Mutational analysis of a minibinder against an Agromyces LuxR family transcriptional regulator

The target was a LuxR family transcriptional regulator from Agromyces.

Target sequence: MSSDRAIRVVVADDHDIFRAGMRALLAAETGVEVEGEASDGAGALAATLAARPDVLMLDVEMPGVPVLSTITRVLAESPGTRVVVVTMHRDRVLTDSLLTAGASTFISKFATSAELIAAVRMVAPSAEQRSAPQLAKSVLSPREREVMALISNGLSNEAISRKLSISISTVKRHNTHIYAKLGATSRTDAVRRAWTLGEFAEAGSSTNFARVA

Starting sequence of the 64-residue minibinder: MKFKKKLNEKDYFPDDEEANKLIEKGKKIYKTLSPEEFFRELNKALGKPSFAQLVYVVSFVLSE

Computed backbone of the complex, before any changes:
């Protein structure tokens, strides 16, 4: 019988002083442990696969593999890992694309230390969620998962529109966001990628879908 | 301890006076602490700076 499990974090930043600072900050927090470090995108992926952490803190300006590719592969190959993007930049286009790719959140290096810790705690599974057999937070929103499940069952956009009581234009907007988040190039590719990420495991076994509207 | 990348004050502080005040406080706190211990003590003592500004101060003091 073990005590409550700490939030396990990997830190990836090519600036050794920022990496050291983040490690010091996280190591001081009760219930948080740093399980690995990396100085580039390939190293970030390798450290993530080795540790299978709850959270990857990922700097966007590391050399090598583009950060978008790193996020996509981390989420595909370690689906229990949440990605927090940490950066000096306030580039809205980059930030939106990283969140669309499935990063859990974005936070500025100009945030306070307390805000950085809060981001880690917010994106990590709660102790209750970690002790129950349930999916880690999805790259897709709950509504996007509903749409993705219906796509995987072969429903047309018109059929999805009727089933969810939303306009066809709204369905198409969801499809665009889903494909971008999954990195998919076709409907068939989207189904395969969502299956790999566990994005519609509930659709294959669920008897009910939650409705918001 | 020597870090591989140097930081430019202007990227972190718009005003030299603010940077100098925090650096002087960092120098008073610094002893034979590890970089990690120094970071934690400085973060606790200052409370207000952004994480990036705190990192700059630590880098500057340790490079002196």
């Amino acid at each position: 019988m073990s005590s409550d499990r700490a939030i396990r974090v990997v830190v990836a930043d090519d600036h050794d002083i920022f990496r050291a600072g983040m490690r010091a900050l996280l190591a001081a927090e009760t219930g948080v442990e740093v399980e690995g470090e990396a100085s580039d995108g390939a190293g970030a992926l390798a450290a993530t696969l080795a540790a299978r952490p709850d959270v990857l803190m990922l700097d966007v300006e590391m050399p090598g593999v583009p950060v978008l590719s790193t996020i996509t592969r981390v989420l595909a190959e370690s689906p229990g890992t949440r990605v927090v993007v940490v950066t000096m930049h306030r580039d809205r286009v980059l930030t939106d694309s990283l969140l669309t790719a499935g990063a859990s959140t974005f936070i500025s290096k100009f945030a306070t230390s307390a805000e950085l810790i809060a981001a880690v705690r917010m994106v990590a599974p709660s102790a209750e969620q970690r002790s129950a057999p349930q999916l880690a937070k999805s790259v897709l929103s709950p509504r996007e998962r509903e749409v993705m499940a219906l796509i995987s069952n072969g429903l047309s956009n018109e059929a999805i529109s009727r089933k969810l009581s939303i306009s066809i234009s709204t369905v198409k907007r969801h499809n665009t966001h889903i494909y971008a988040k999954l990195g998919a190039t076709s409907r068939t590719d989207a189904v395969r990628r969502a299956w790999t990420l566990g994005e519609f495991a509930e659709a294959g076994s669920s008897t009910n879908f939650a409705r918001v509207a | 301890m020597k870090f591989k990348k140097k930081l430019n004050e202007k990227d972190y502080f718009p005003d030299d006076e603010e940077a100098n005040k925090l650096i002087e406080k960092g120098k008073k706190i610094y002893k034979t602490l590890s970089p990690e211990e120094f970071f934690r003590e400085l973060n606790k003592a200052l409370g207000k700076p952004s994480f990036a500004q705190l990192v700059y101060v630590v880098s500057f003091v340790l490079s002196e």

All structures, and all gains, losses and neutral effects, were computed rather than measured.

As modelled, the binder mutations F3->L + Y12->R + E36->D were a loss for binding. In the starting design, loop residue F3 lay against target D16 and I17, loop residue Y12 against target F18, M88 and F110, and E36 of helix 2 against target A24. The variant could not be placed reliably on the target, so its contacts were unknown. A charged arginine was plausibly a poor match for the hydrophobic patch under Y12, although its effect could not be separated from those of the other mutations.

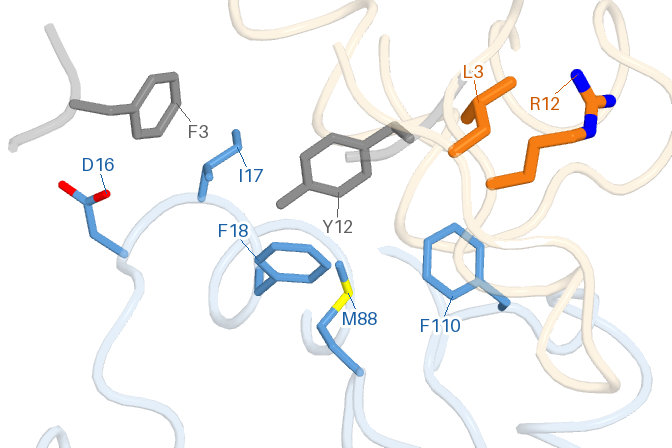
Y12->R and F3->L overlaid on the parent pose near target D16, I17, F18, M88 and F110, with old side chains in gray, new ones in orange and target residues in blue. Each close-up shows one of several predicted models, with close polar atoms joined by dashes; only those that persist from model to model count as bonds in the text.

The F3->K + F39->T + A52->Q variant was predicted to lose affinity relative to the parent sequence, which was still the starting design. Binder F39, in helix 2, had covered target G21 and A24, small residues that leave room for an aromatic ring on the helix surface. Binder A52, in helix 3, had fitted against target F18, K109 and F110 and formed a main-chain hydrogen bond with K109. No dependable complex was obtained. Removal of either phenylalanine, or crowding at position 52, could have been responsible.

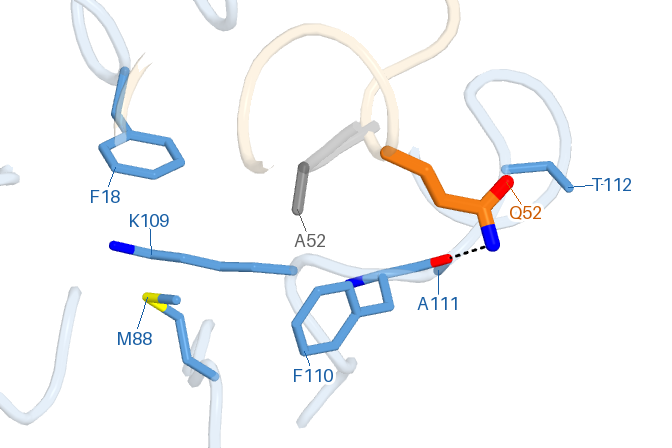
A52->Q with target F18, M88 and K109 through T112.

Under F3->V + Q53->R + S59->D, computed affinity held about steady, and the parent sequence was kept. V3 gave up the contacts with target D16 and I17. In helix 3, Q53 had only grazed target F110 and R53 made no lasting contact, whereas D59 rested on target I17 more fully than the serine had. The hydrogen bond from binder N43 to target S113 also disappeared. The ring at position 3 and this hydrogen bond thus seemed dispensable here, unless the other changes compensated for them.

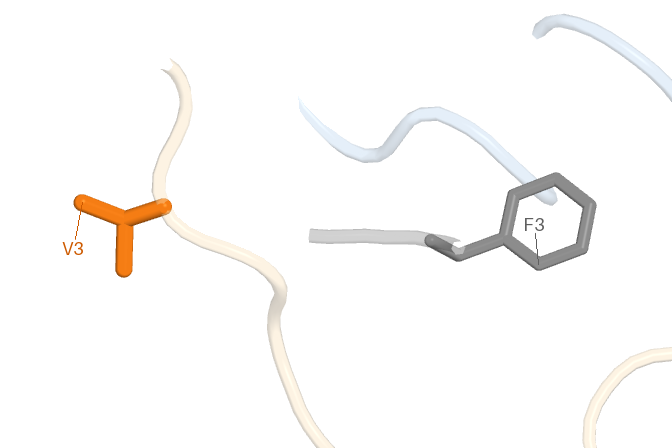
F3->V, with the parent binder overlaid on the variant pose and no target residue near enough to draw.

The predicted change in binding for F3->Y + I29->K was a decrease. The first mutation added a hydroxyl to the ring facing target D16 and I17, and the second put a charge at a helix 1 position with no persistent target contact. The variant had no well-defined binding mode. Replacing isoleucine with lysine may have disturbed the binder's own packing, but neither mutation was tested alone.

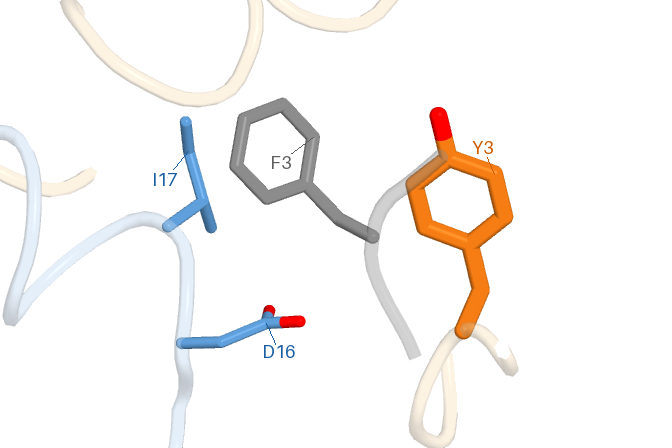
F3->Y overlaid on the parent pose beside target D16 and I17.

In the calculations, D11->A + S50->N was a setback for binding. Both positions lay in binder loops: D11 had brushed target M88 and F110, while S50 had sat directly against F110. The variant's position on the target was uncertain. S50 immediately preceded the binder residues that hydrogen-bonded to the target backbone, so a larger side chain there might have hindered a close approach, though loss of the aspartate could also have mattered.

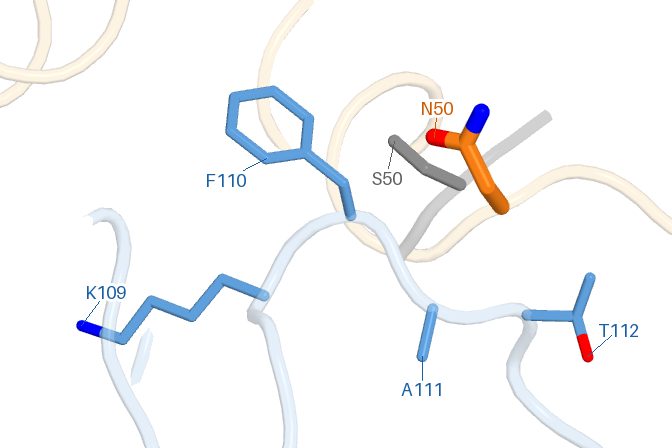
S50->N with target K109, F110, A111 and T112.

The A52->K variant was predicted to bind more weakly than the parent sequence. It gave no reliable pose, and here the effect belonged to a single mutation. Alanine had occupied a site bordered by target F18, K109 and F110, where the main chains came within hydrogen-bonding distance. Lysine was probably too long for this space and brought a positive charge near target K109. A need for a small residue would also fit the earlier variant containing A52->Q.

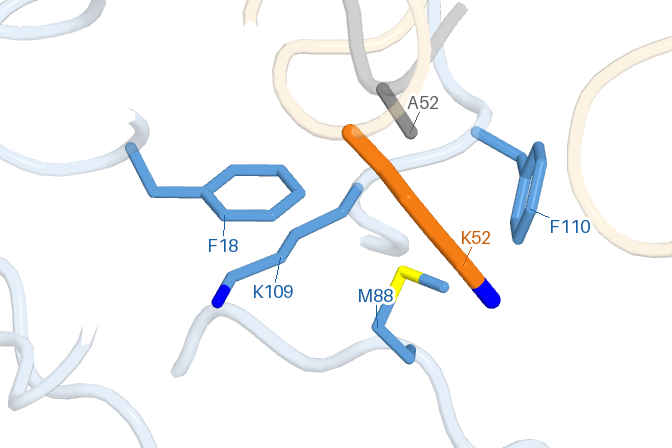
A52->K overlaid on the parent pose among target F18, M88, K109 and F110.

Under F51->E, modelled affinity went down. Binder F51, in helix 3, had filled a hydrophobic pocket lined by target F18, G21, M22, L25 and L116, while its backbone hydrogen-bonded to that of target A111. The glutamate variant could not be positioned with confidence. The likely reason was that it removed a broad nonpolar surface and offered a carboxylate, which is costly to bury, in its place.

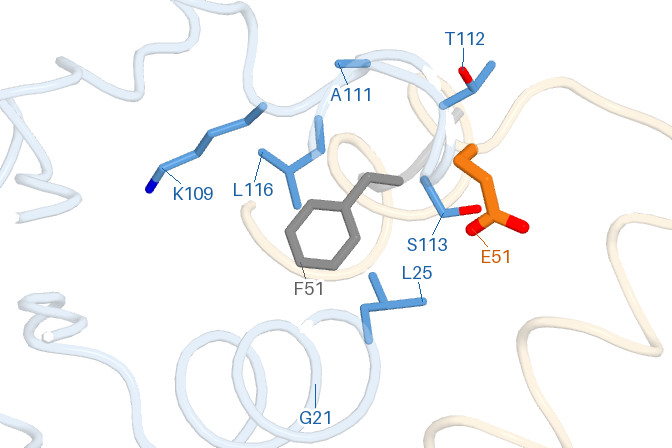
F51->E with surrounding target residues, including G21, L25, A111 and L116.

For Y12->N, the computed effect on binding was a decrease. The tyrosine had spanned target F18, M88 and F110, whose aromatic and thioether side chains make good partners for a ring. No trustworthy arrangement emerged with asparagine, which was presumably too short and polar to cover this patch. The result isolated position 12 as important and suggested that Y12->R had contributed to the decline of the first variant.

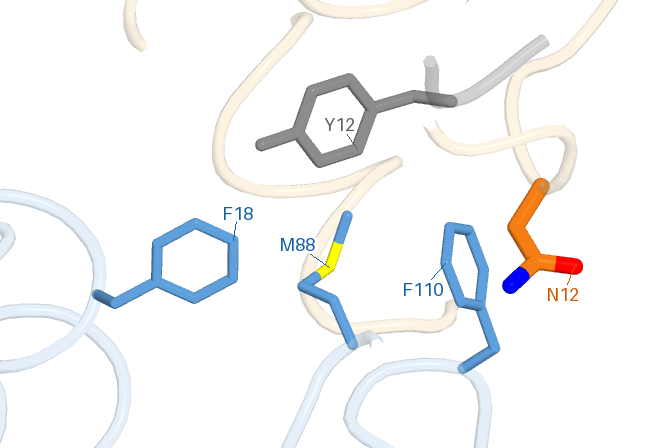
Y12->N overlaid on the parent pose beside target F18, M88 and F110.

As predicted by the modelling, K5->Q + E36->D + L54->I amounted to a loss for binding. Binder loop residue K5 had formed a salt bridge with target D14 and leaned on H15. Binder E36 had contacted target A24, and L54 of helix 3 had just reached target S113. The variant's contacts could not be assigned. Glutamine cannot preserve an ion pair, and aspartate and isoleucine favor helices less than the residues they replaced, so any of the mutations might have contributed.

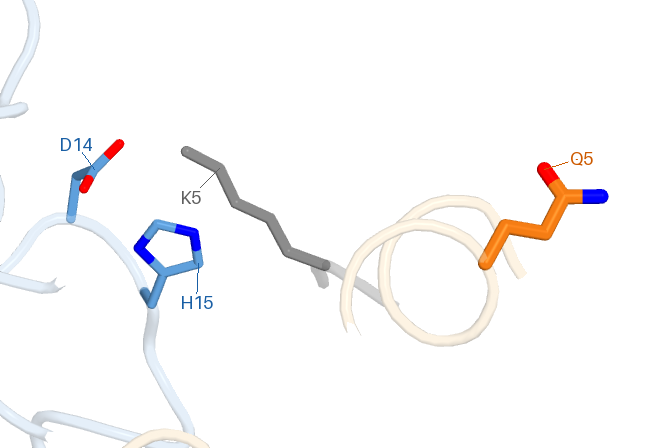
K5->Q overlaid on the parent pose near target D14 and H15.

The T32->G variant was predicted to gain affinity by a large margin, and it became the parent sequence. Position 32 lay in the binder loop between helices 1 and 2, and neither threonine nor glycine made sustained contact with the target. The contacts therefore did not explain the gain. Glycine can adopt backbone angles that are unfavorable for threonine, and it may have eased the turn that set the helices in position.

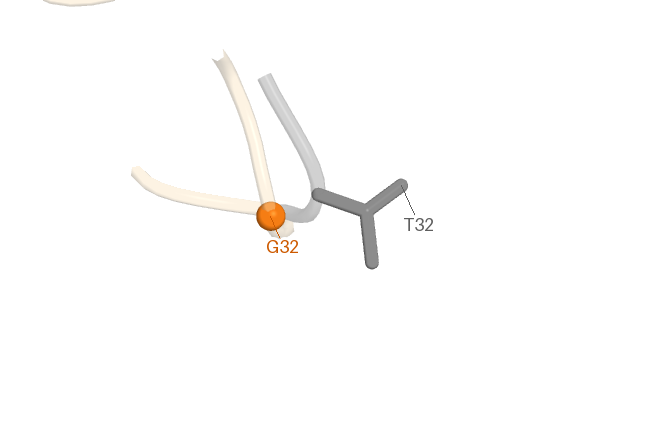
T32->G, with no target residue near enough to draw.

Under N43->V + V58->I, predicted affinity fell below that of the new parent sequence. Binder N43, in helix 2, had hydrogen-bonded to target S113, which valine scarcely reached. In helix 3, I58 settled against target I17, which V58 had only skimmed. The added nonpolar contact was thus not enough to make the pair favorable. A short, beta-branched residue may have fitted poorly at position 43, but the mutations were not separated.

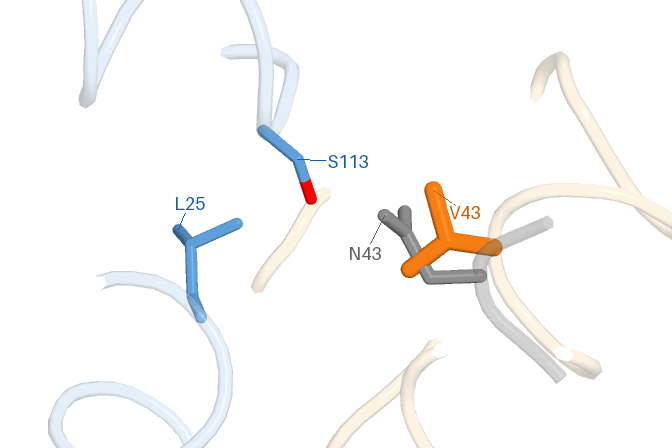
N43->V with target L25 and S113.

The modelled change in binding for N43->E was a decrease. Glutamate kept a hydrogen bond to target S113, and binder S59 gained contact with target I17, so the contacts gave no evident reason for the decline. One possibility was that a negative charge was unfavorable close to the nonpolar target L25, even with a hydrogen-bonding partner available.

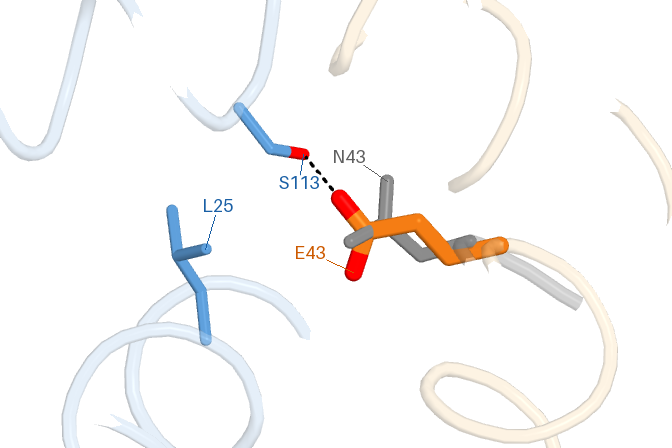
N43->E with target L25 and S113.

In the calculations, N43->L was roughly neutral for binding, and it was not carried forward. Leucine replaced the hydrogen bond to target S113 with a packing contact. Elsewhere, binder V58 gained contact with target I17, and binder F3 lost contact with target D16. Together, the substitutions at position 43 suggested that an uncharged side chain of about the shape of asparagine mattered more than the hydrogen bond itself.

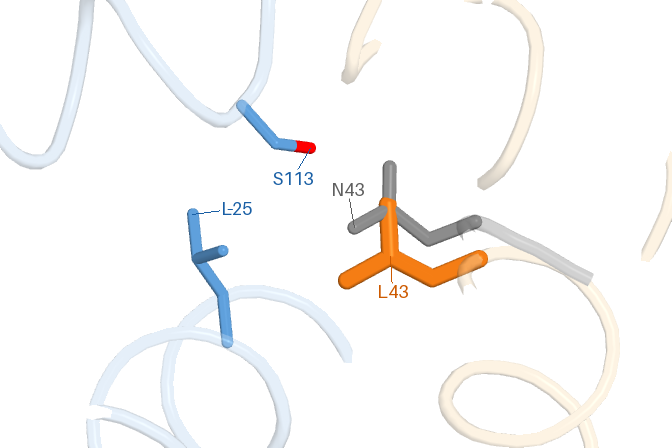
N43->L with target L25 and S113.

The K4->G + K48->G variant was predicted to gain affinity, and both loop mutations joined G32 in the parent sequence. K4 had made a backbone hydrogen bond to target D16, and K48 had lightly touched target T112, whereas neither glycine held a steady contact. Binder K5 acquired a backbone hydrogen bond to target H15, binder L7 also met H15, and binder P35 met target I17. Contacts from binder F3 to target D16 and from binder A52 to target F18 were lost. More flexible loops or reduced positive charge might have helped, but neither mutation could be credited individually.

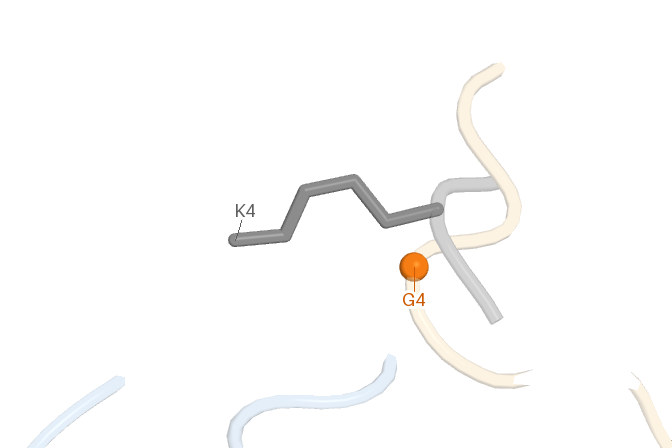
K4->G, with the parent binder overlaid on the variant pose and no target residue near enough to draw.

Under F3->Y + P35->V + R40->V, computed affinity went up, and the variant became the parent sequence. Y3 lay across target D16, I17 and A20, where F3 had retained only I17. In helix 2, V35 lost the proline's contact with target I17, while V40 rested on target A28 in place of the arginine's marginal contact with A24. Binder F39 extended to target I17 and A20, and binder N43 to target L25. The recently gained contacts of binder K5 and L7 with target H15 disappeared, as did one between binder E36 and target R23.

These changes suggested that helix 2 had seated more closely along the nonpolar face of the target helix, although no single mutation was isolated. F3->Y had earlier accompanied a predicted loss alongside I29->K, so tyrosine did not ensure a gain in every background.

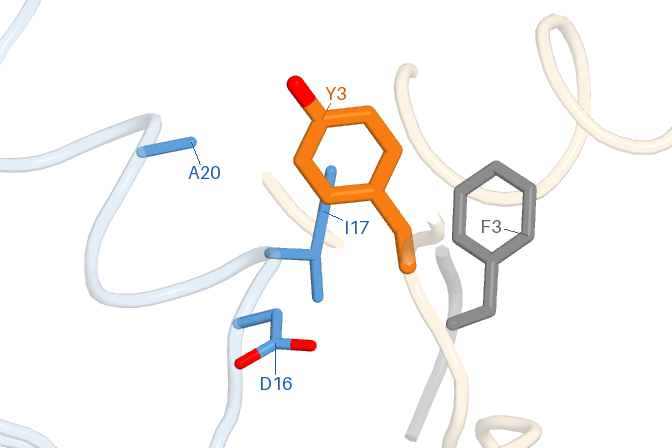
F3->Y beside target D16, I17 and A20, with the parent binder overlaid on the variant pose.

For P14->E + K31->P + F60->R, essentially no change in binding was predicted, and the mutations were not retained. Binder loop positions 14 and 31 and helix 3 position 60 had no stable target contact before or after substitution. Lying outside the interface probably allowed them to tolerate these marked changes in chemistry.

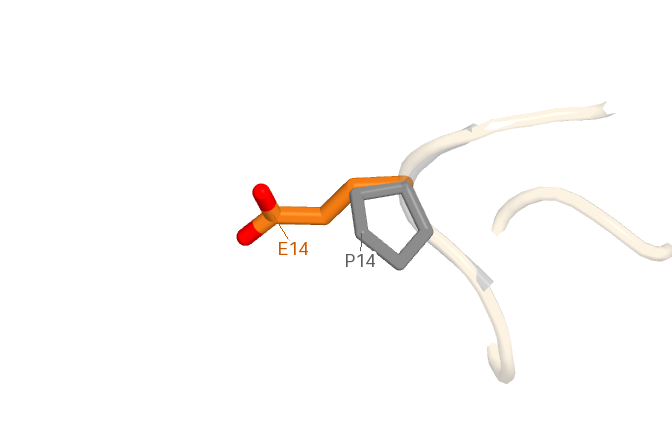
P14->E, with no target residue near enough to draw.

The best design overall carried F3->Y + K4->G + T32->G + P35->V + R40->V + K48->G. It was predicted to bind far better than the starting design, and its interface was modelled with confidence.

Final sequence: MKYGKKLNEKDYFPDDEEANKLIEKGKKIYKGLSVEEFFVELNKALGGPSFAQLVYVVSFVLSE

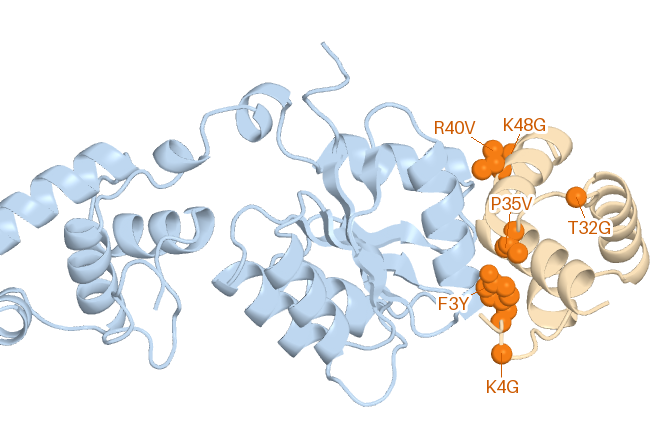
The final complex, with the target in pale blue, the binder in pale orange and side chains that differ from the starting design as orange spheres.

The predictions favored a largely nonpolar interface covering the target helix from D16 to A28 and the target loop from K109 to A111. The best-supported binder features were an aromatic F51 in the pocket formed by target F18, G21, M22, L25 and L116, a small A52 allowing main-chain hydrogen bonding to the loop, and an aromatic Y12 over target F18, M88 and F110. Around these, the final binder used the rings of Y3 and F39 and the aliphatic V40, L54 and V55 against the target helix, with E36 at target A24 and a small S50 at target F110. Binder position 43 accepted asparagine or leucine beside target S113.

Glycine was favored at binder loop position 32, and jointly at positions 4 and 48, despite making no steady target contact. The predictions argued against a charge at binder positions 43 or 51, a long side chain at 52, and replacement of the ring at 12 by a polar or charged group.